Designing a minibinder against a DUF2480 family protein

The site considered here, on a DUF2480 family protein from Bacteroidota, consists largely of loops in which nonpolar side chains lie among charged ones. A binder must cover the greasy surface while compensating any polar group that it cuts off from water.

Target sequence: MANHEIINKVAQSSLITFNLEDYFPAKVGEIDIAQFLDQGLLLREKEYRAALKTIDFKPFNNSVVRIHCSSDAILPAWASILVAAKLGEHKIQCFWAGTESEFYSQYYRWKLSHINWDEFHGKPVIIKGCGNSKIPQDAYIHAVGVLNGIAKKISYGEACSSVPLR

Starting minibinder, 82 residues: DNTEVFVNLRFEGGEWHVEIWARRNGRQPFEAFEVITKSEDRARRFSRLVLKASFDDLLNVALSLVDQGKMPEEKVEAMRRQ

Co-folded model of the target and the binder:
């Protein structure tokens, strides 16, 4: 390697890696509303409310919770809203998502809107690709949208083999 | 509050129609709503469950049907007045 690349290496040493895996939820919980329904089909309001009052929220501490209904039950809108209200009383973040894929899309949209992007301002940024298939494509697109307004340069991949984006 | 539930189960046009009627406190029976499914098993299981439904349970099914665009909101309000 030629020493004439030292100045370029110093510029590359200011490179900031943005890795979506750093924001992956440490713990995920699940609440399937079907478990509170009579045979997974009929919401019986008194029993439903009583069951929700007995939920032990300790297992959900420090988690993000996916709320869904695995059955084809006929549910009023308030049923899932009540679950969200109970989780909110315990400061537990949740999302309604019929699939795990939809859950991670909603999570990353929320998470990326709540992080501080200031460290990337005026910097060359590489958006690291990763092997975690649960990280949705739209999270990468969201990150590009934010960085496009603040970063000096944006690339995708690894430091030694990145693809320029802007 | 005494709510009697009556179920008429029909197969029509390739679909199962679960027609729900109710009577509150011995008054005139009224048609609450209809649930439609292609599954005979689902229709029969729902029929058995709804026979034990309270009036509030019936209202919640009606609200669900309104939310799905399958029942007018005015009909739910009429049910509340029964």
């Amino acid at each position: 390697m030629a020493n004439h690349e030292i100045i370029n290496k110093v510029a590359q040493s200011s490179l900031i890696t943005f890795n979506l895996e750093d924001y992956f939820p440490a713990k995920v919980g699940e609440i399937d509303i079907a478990q509170f329904l009579d045979q997974g089909l009929l919401l019986r309001e008194k029993e439903y409310r009583a069951a929700l009052k007995t939920i032990d929220f300790k297992p959900f501490n420090n988690s993000v919770v996916r709320i869904h209904c695995s059955s084809d039950a006929i549910l009023p809108a308030w049923a899932s809203i009540l679950v969200a209200a109970k989780l909110g009383e315990h400061k537990i973040q949740c999302f309604w998502a019929g699939t795990e894929s939809e859950f991670y899309s909603q999570y990353y949209r929320w998470k990326l809107s709540h992080i501080n992007w200031d460290e990337f301002h005026g910097k060359p940024v590489i958006i690291k690709g990763c092997g975690n298939s649960k990280i949705p494509q739209d999270a990468y697109i969201h990150a590009v949208g934010v960085l496009n307004g603040i970063a000096k340069k944006i690339s995708y991949g690894e430091a030694c083999s990145s693809v320029p984006l802007r | 509050d005494n709510t009697e539930v009556f179920v008429n189960l029909r197969f029509e046009g390739g679909e199962w129609h679960v027609e729900i009627w109710a009577r509150r406190n011995g008054r005139q029976p009224f048609e609450a709503f209809e649930v439609i499914t292609k599954s005979e098993d689902r229709a029969r299981r729902f029929s058995r469950l709804v026979l034990k439904a309270s009036f509030d349970d019936l209202l919640n099914v009606a609200l669900s049907l309104v939310d799905q665009g399958k029942m007018p909101e005015e009909k739910v309000e009429a049910m509340r007045r029964q």

All structures and outcomes described here come from computation, and none from laboratory measurement. Each variant makes one change to the binder and is compared with the running best. At first this is the starting design, whose placement on the target is too uncertain for its contacts to be assigned.

1. S64L replaces a small polar serine in the binder's second helix with leucine. The variant scores below the running best, so serine stays. No dependable binding geometry emerges to show whether the lost hydroxyl or the shape of leucine is responsible.

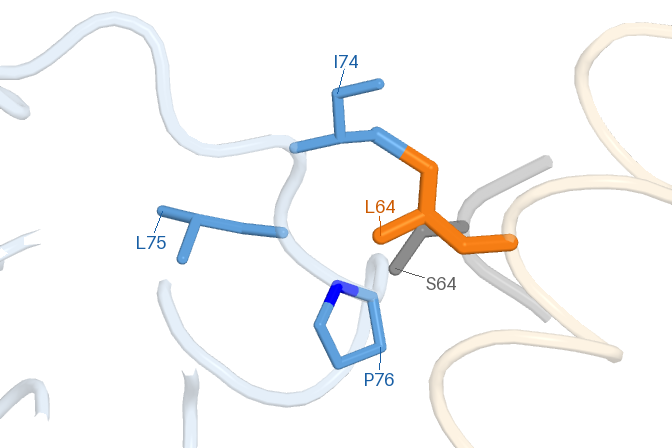
S64L with target I74, L75 and P76, showing the old side chain in gray, the new one in orange and the target's residues in blue. Only one of the repeated predictions is pictured each time, with dashes for its possible hydrogen bonds; the text counts only contacts that most of the models share.

2. D67R, also in the second helix, exchanges a short acidic side chain for a long basic one. The change is predicted to be tolerated, but brings no gain and is not kept. The binder's placement remains uncertain.

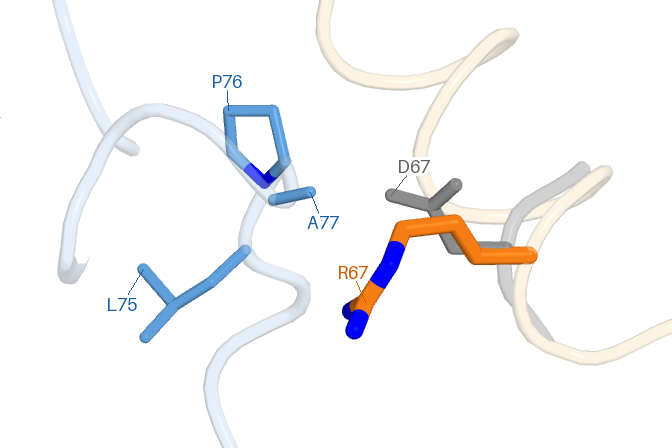
D67R beside target L75, P76 and A77.

3. K52Y puts an aromatic ring in place of a flexible lysine in the first helix. It scores about level with the running best, and lysine is retained. In this model, binder Y52 makes a backbone hydrogen bond to target R44. Such a bond need not depend on the side chain, which may explain the indifference.

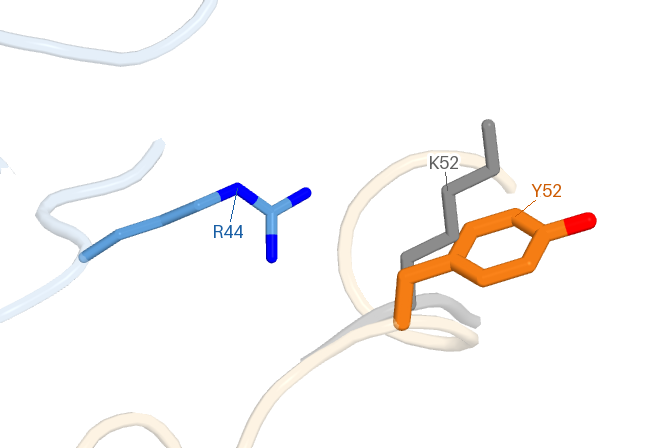
K52Y with target R44.

4. N60R turns a compact, neutral amide in the second helix into a long, positively charged side chain. The result is a predicted loss. The new contacts cannot be assigned, but arginine's size or charge may be unsuitable here.

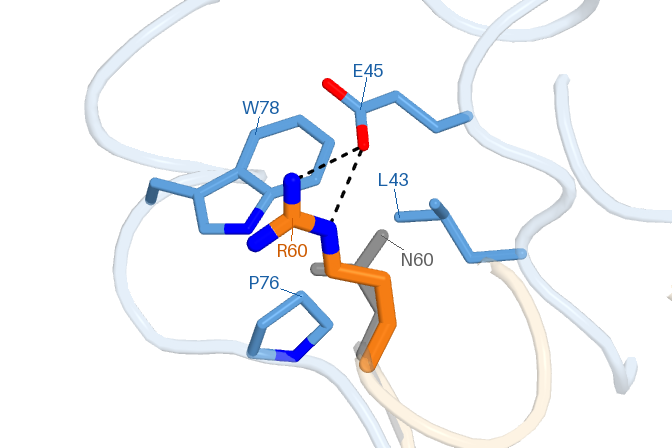
N60R among target L43, E45, P76 and W78.

5. R42Y trades an arginine in the first helix for tyrosine. The predicted effect is neutral, and arginine stays. Binder Y42 rests against target L41 and D72, suggesting that a broad, uncharged side chain can stand in for a long, charged one.

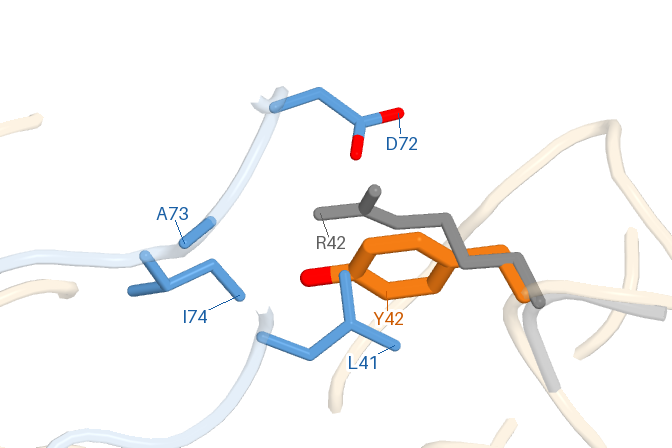
R42Y with target L41, D72, A73 and I74.

6. A53L enlarges an alanine in the loop between the binder's helices. This is predicted to be damaging. A leucine might crowd the turn, although there is no reliable model of the complex to confirm it.

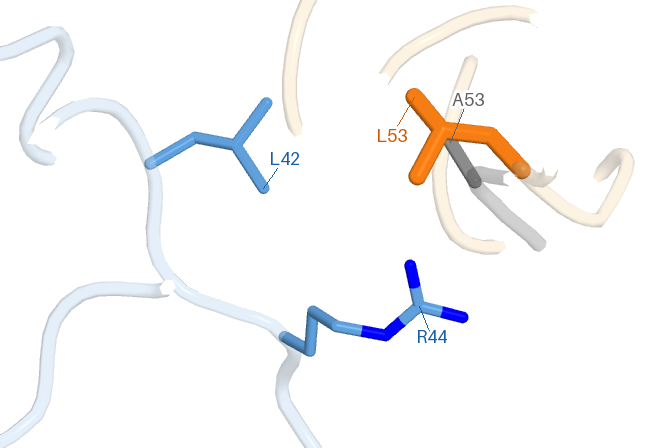
A53L near target L42 and R44.

7. V61I adds one carbon to a branched, nonpolar side chain in the second helix. The variant scores much like the running best and is set aside. Its contacts are unresolved, but the similarity of the two residues plausibly accounts for the result.

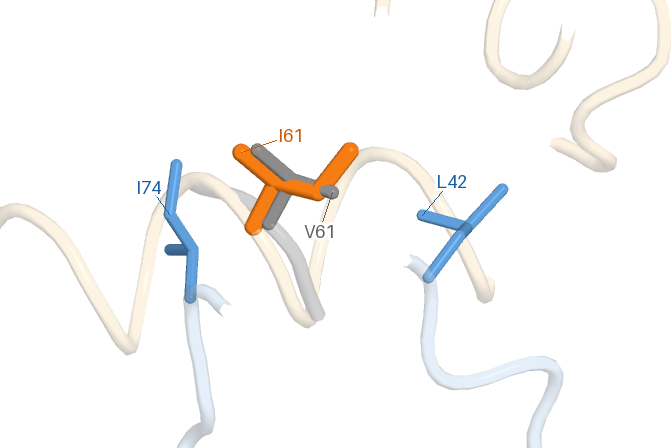
V61I alongside target L42 and I74.

8. L49H replaces a leucine in the first helix with a polar imidazole ring. It scores below the running best. The loss of aliphatic surface is a possible cause, inferred from chemistry alone because the binder's position is still unsettled.

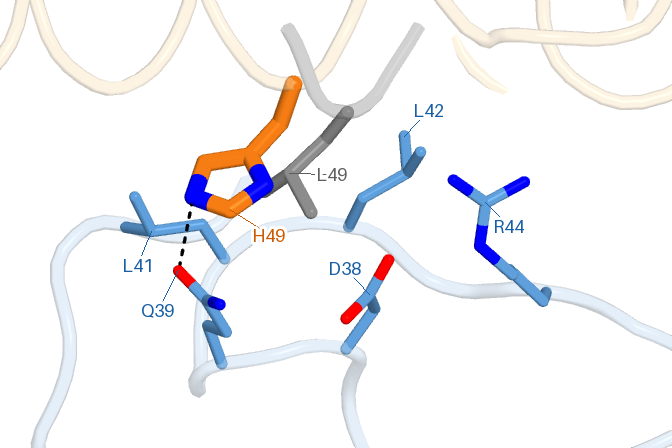
L49H with target D38, Q39, L41, L42 and R44.

9. V35D introduces a negative charge at a valine in the binder's third strand. The change is predicted to be tolerated, though it is not adopted. With both designs poorly located on the target, this says little about how aspartate would fare in a well-formed interface.

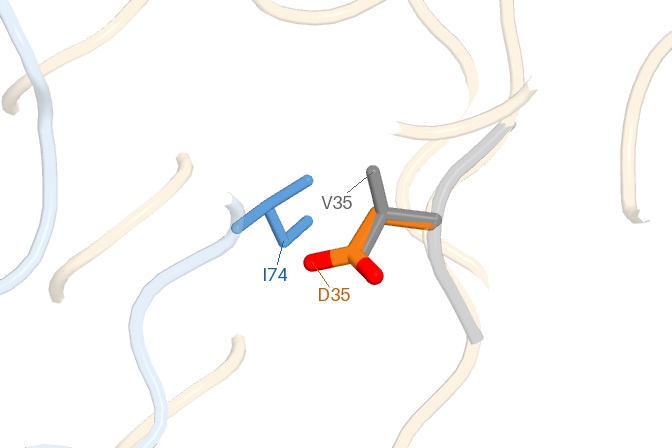
V35D beside target I74.

10. N60S shortens the asparagine in the second helix while keeping it polar. This change is predicted to be damaging, and no trustworthy contacts emerge. Since both a longer and a shorter residue lose ground, the reach and hydrogen-bonding pattern of the amide may be what matters.

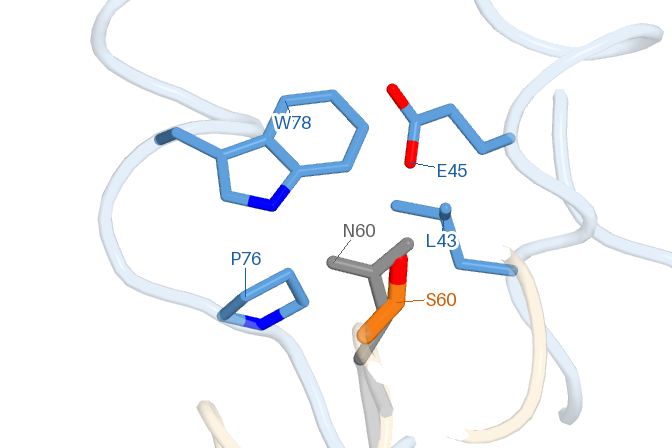
N60S with target L43, E45, P76 and W78.

11. D57V swaps an aspartate early in the second helix for valine. A predicted loss follows. The geometry is too uncertain to give a cause, but valine cannot make a carboxylate's polar interactions and is generally a poor helix former.

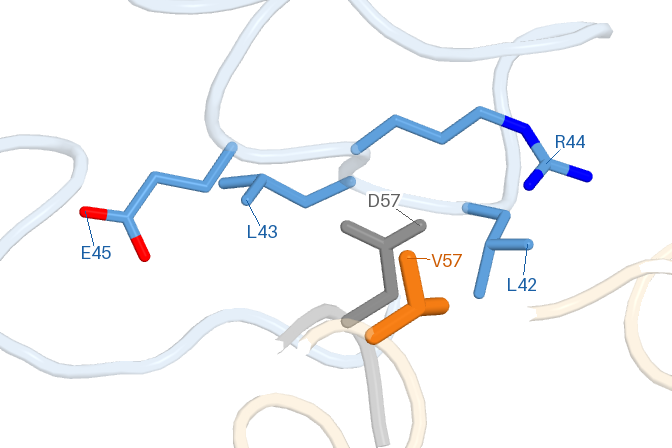
D57V near target L42, L43, R44 and E45.

12. F46H substitutes a smaller, more polar ring for a phenylalanine in the first helix. The variant scores below the running best. Nonpolar packing may suffer, either within the binder or against the target, and the uncertain model cannot distinguish the two.

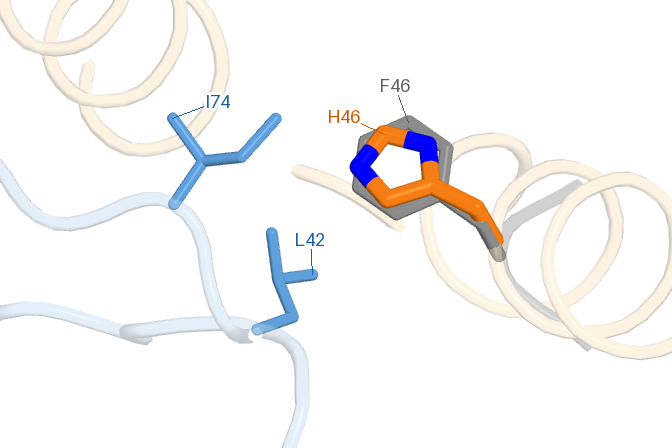
F46H with target L42 and I74.

13. V50K places a long, charged lysine where the first helix has a valine. The prediction is a loss. No contacts are available to explain it, though a charge would be costly if this position is partly buried.

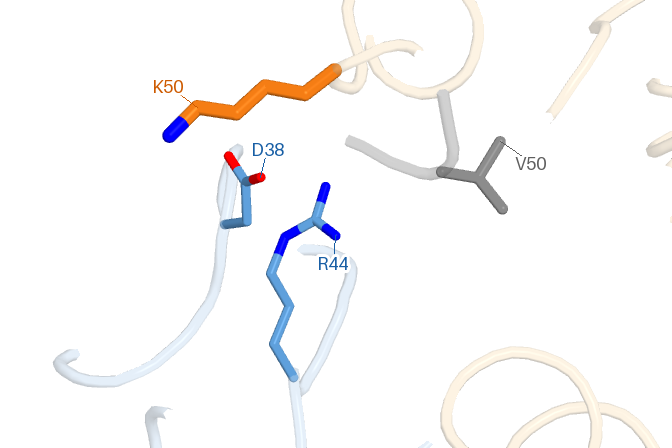
V50K with target D38 and R44, the old binder superimposed on the new pose.

14. L49F changes the leucine in the first helix to a larger, aromatic residue. It is predicted to be damaging, and the placement stays ambiguous. Taken with L49H, this suggests that leucine's branched shape suits the position better than a flat ring, whether polar or not.

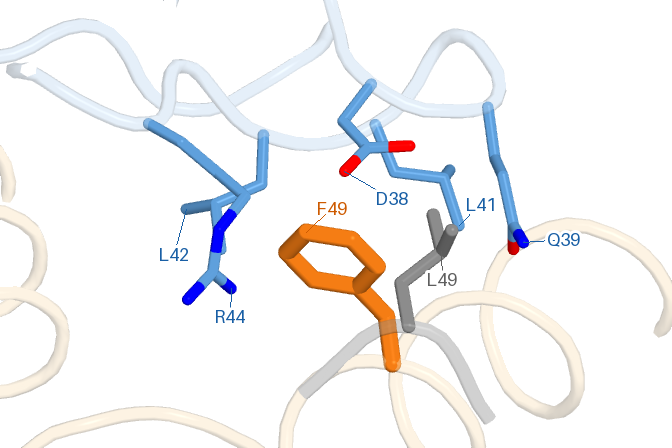
L49F among target D38, Q39, L41, L42 and R44.

15. D67E lengthens an aspartate in the second helix by one methylene group and preserves its charge. The change is predicted to be advantageous, and this variant becomes the running best. Binder E67 lies against target A77 and hydrogen-bonds to its backbone. Glutamate probably offers an acceptor at a distance that aspartate cannot reach, whereas arginine has length but carries donors.

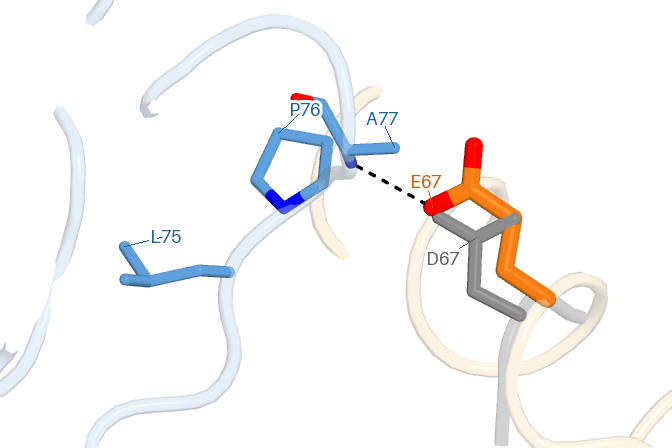
D67E with target L75, P76 and A77.

16. R42N is made in the design carrying E67. Here binder R42, in the first helix, touches target D72, forms a salt bridge with it and hydrogen-bonds to its backbone. The variant scores below the running best, so arginine remains. Binder N42 still hydrogen-bonds to target D72, but the packing and salt bridge are gone. Because uncharged tyrosine is tolerated in the starting design, lost contact surface is a likelier explanation than lost charge alone.

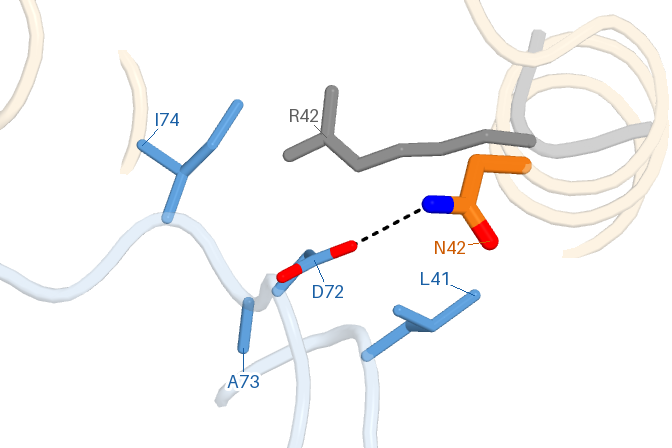
R42N beside target L41, D72, A73 and I74.

17. S64A removes the hydroxyl from a serine in the second helix that contacts target I74 and L75 and hydrogen-bonds to the L75 backbone. The result is a large predicted gain, and A64 joins E67 in the running best. Alanine gives up the hydrogen bond but touches target I74, L75 and P76, while binder L65 also comes to rest on target I74. This nonpolar patch may suit a methyl group better than a hydroxyl. The earlier loss with leucine, made before E67 was present, suggests that shape or context matters too.

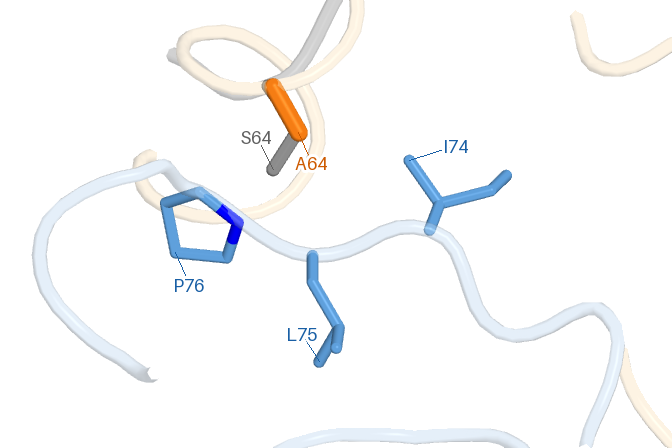
S64A with target I74, L75 and P76.

18. A64F puts a large ring on the same alanine, which sits against target I74, L75 and P76. The change is predicted to be tolerated, with no clear gain, and alanine is kept. Binder F64 touches target I74 and L75 but not P76. Elsewhere, binder R42 gains a salt bridge with target D72, binder F46 meets target I74, and binder E67 meets target P76, while binder V35 and L65 lose contact with target I74. These shifts may roughly cancel, so small size is apparently not a strict requirement.

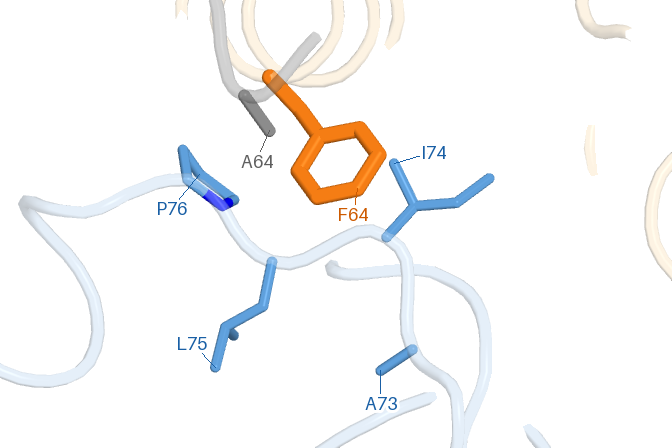
A64F alongside target A73, I74, L75 and P76.

The best design overall is variant 17, which carries D67E and S64A. It scores far above the starting design, and its interface is predicted with confidence.

Final sequence: DNTEVFVNLRFEGGEWHVEIWARRNGRQPFEAFEVITKSEDRARRFSRLVLKASFDDLLNVALALVEQGKMPEEKVEAMRRQ

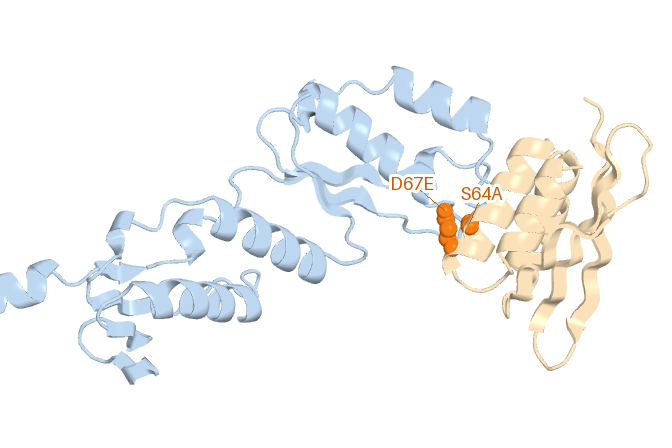
The whole final complex, with the target in pale blue, the binder in pale orange and the changed side chains, A64 and E67, as orange spheres.

The predictions favor a binder that surrounds the target's nonpolar I74–P76 stretch with nonpolar side chains. Binder V35, V61 and L65 gather around target I74, binder L63 covers target P76, and binder A64 spans the stretch. Alanine is much preferred to serine at position 64. Phenylalanine does about as well as alanine, whereas leucine is a predicted loss in the starting background. On the target's other loop, binder L49 lies against D38, Q39, L41 and L42, and leucine is favored over either ring tried. Binder R45 adds contact with target L41.

Around this packing, the models favor polar groups of suitable reach. Glutamate at binder position 67 finds the backbone of target A77. Asparagine at 60 hydrogen-bonds to target E45 and W78, and aspartate at 57 pairs with target R44 and bonds to the backbone of target E45. Binder L49 and K52 also hold target R44 through backbone hydrogen bonds. Position 42 appears to need a side chain large enough to lie against target D72.

The predictions advise against shortening binder R42 to asparagine, replacing N60 with arginine or serine, and exchanging D57 for valine. They also disfavor histidine at 46, lysine at 50 and leucine at 53, positions that make no target contact in the final model and may instead support the binder's own fold.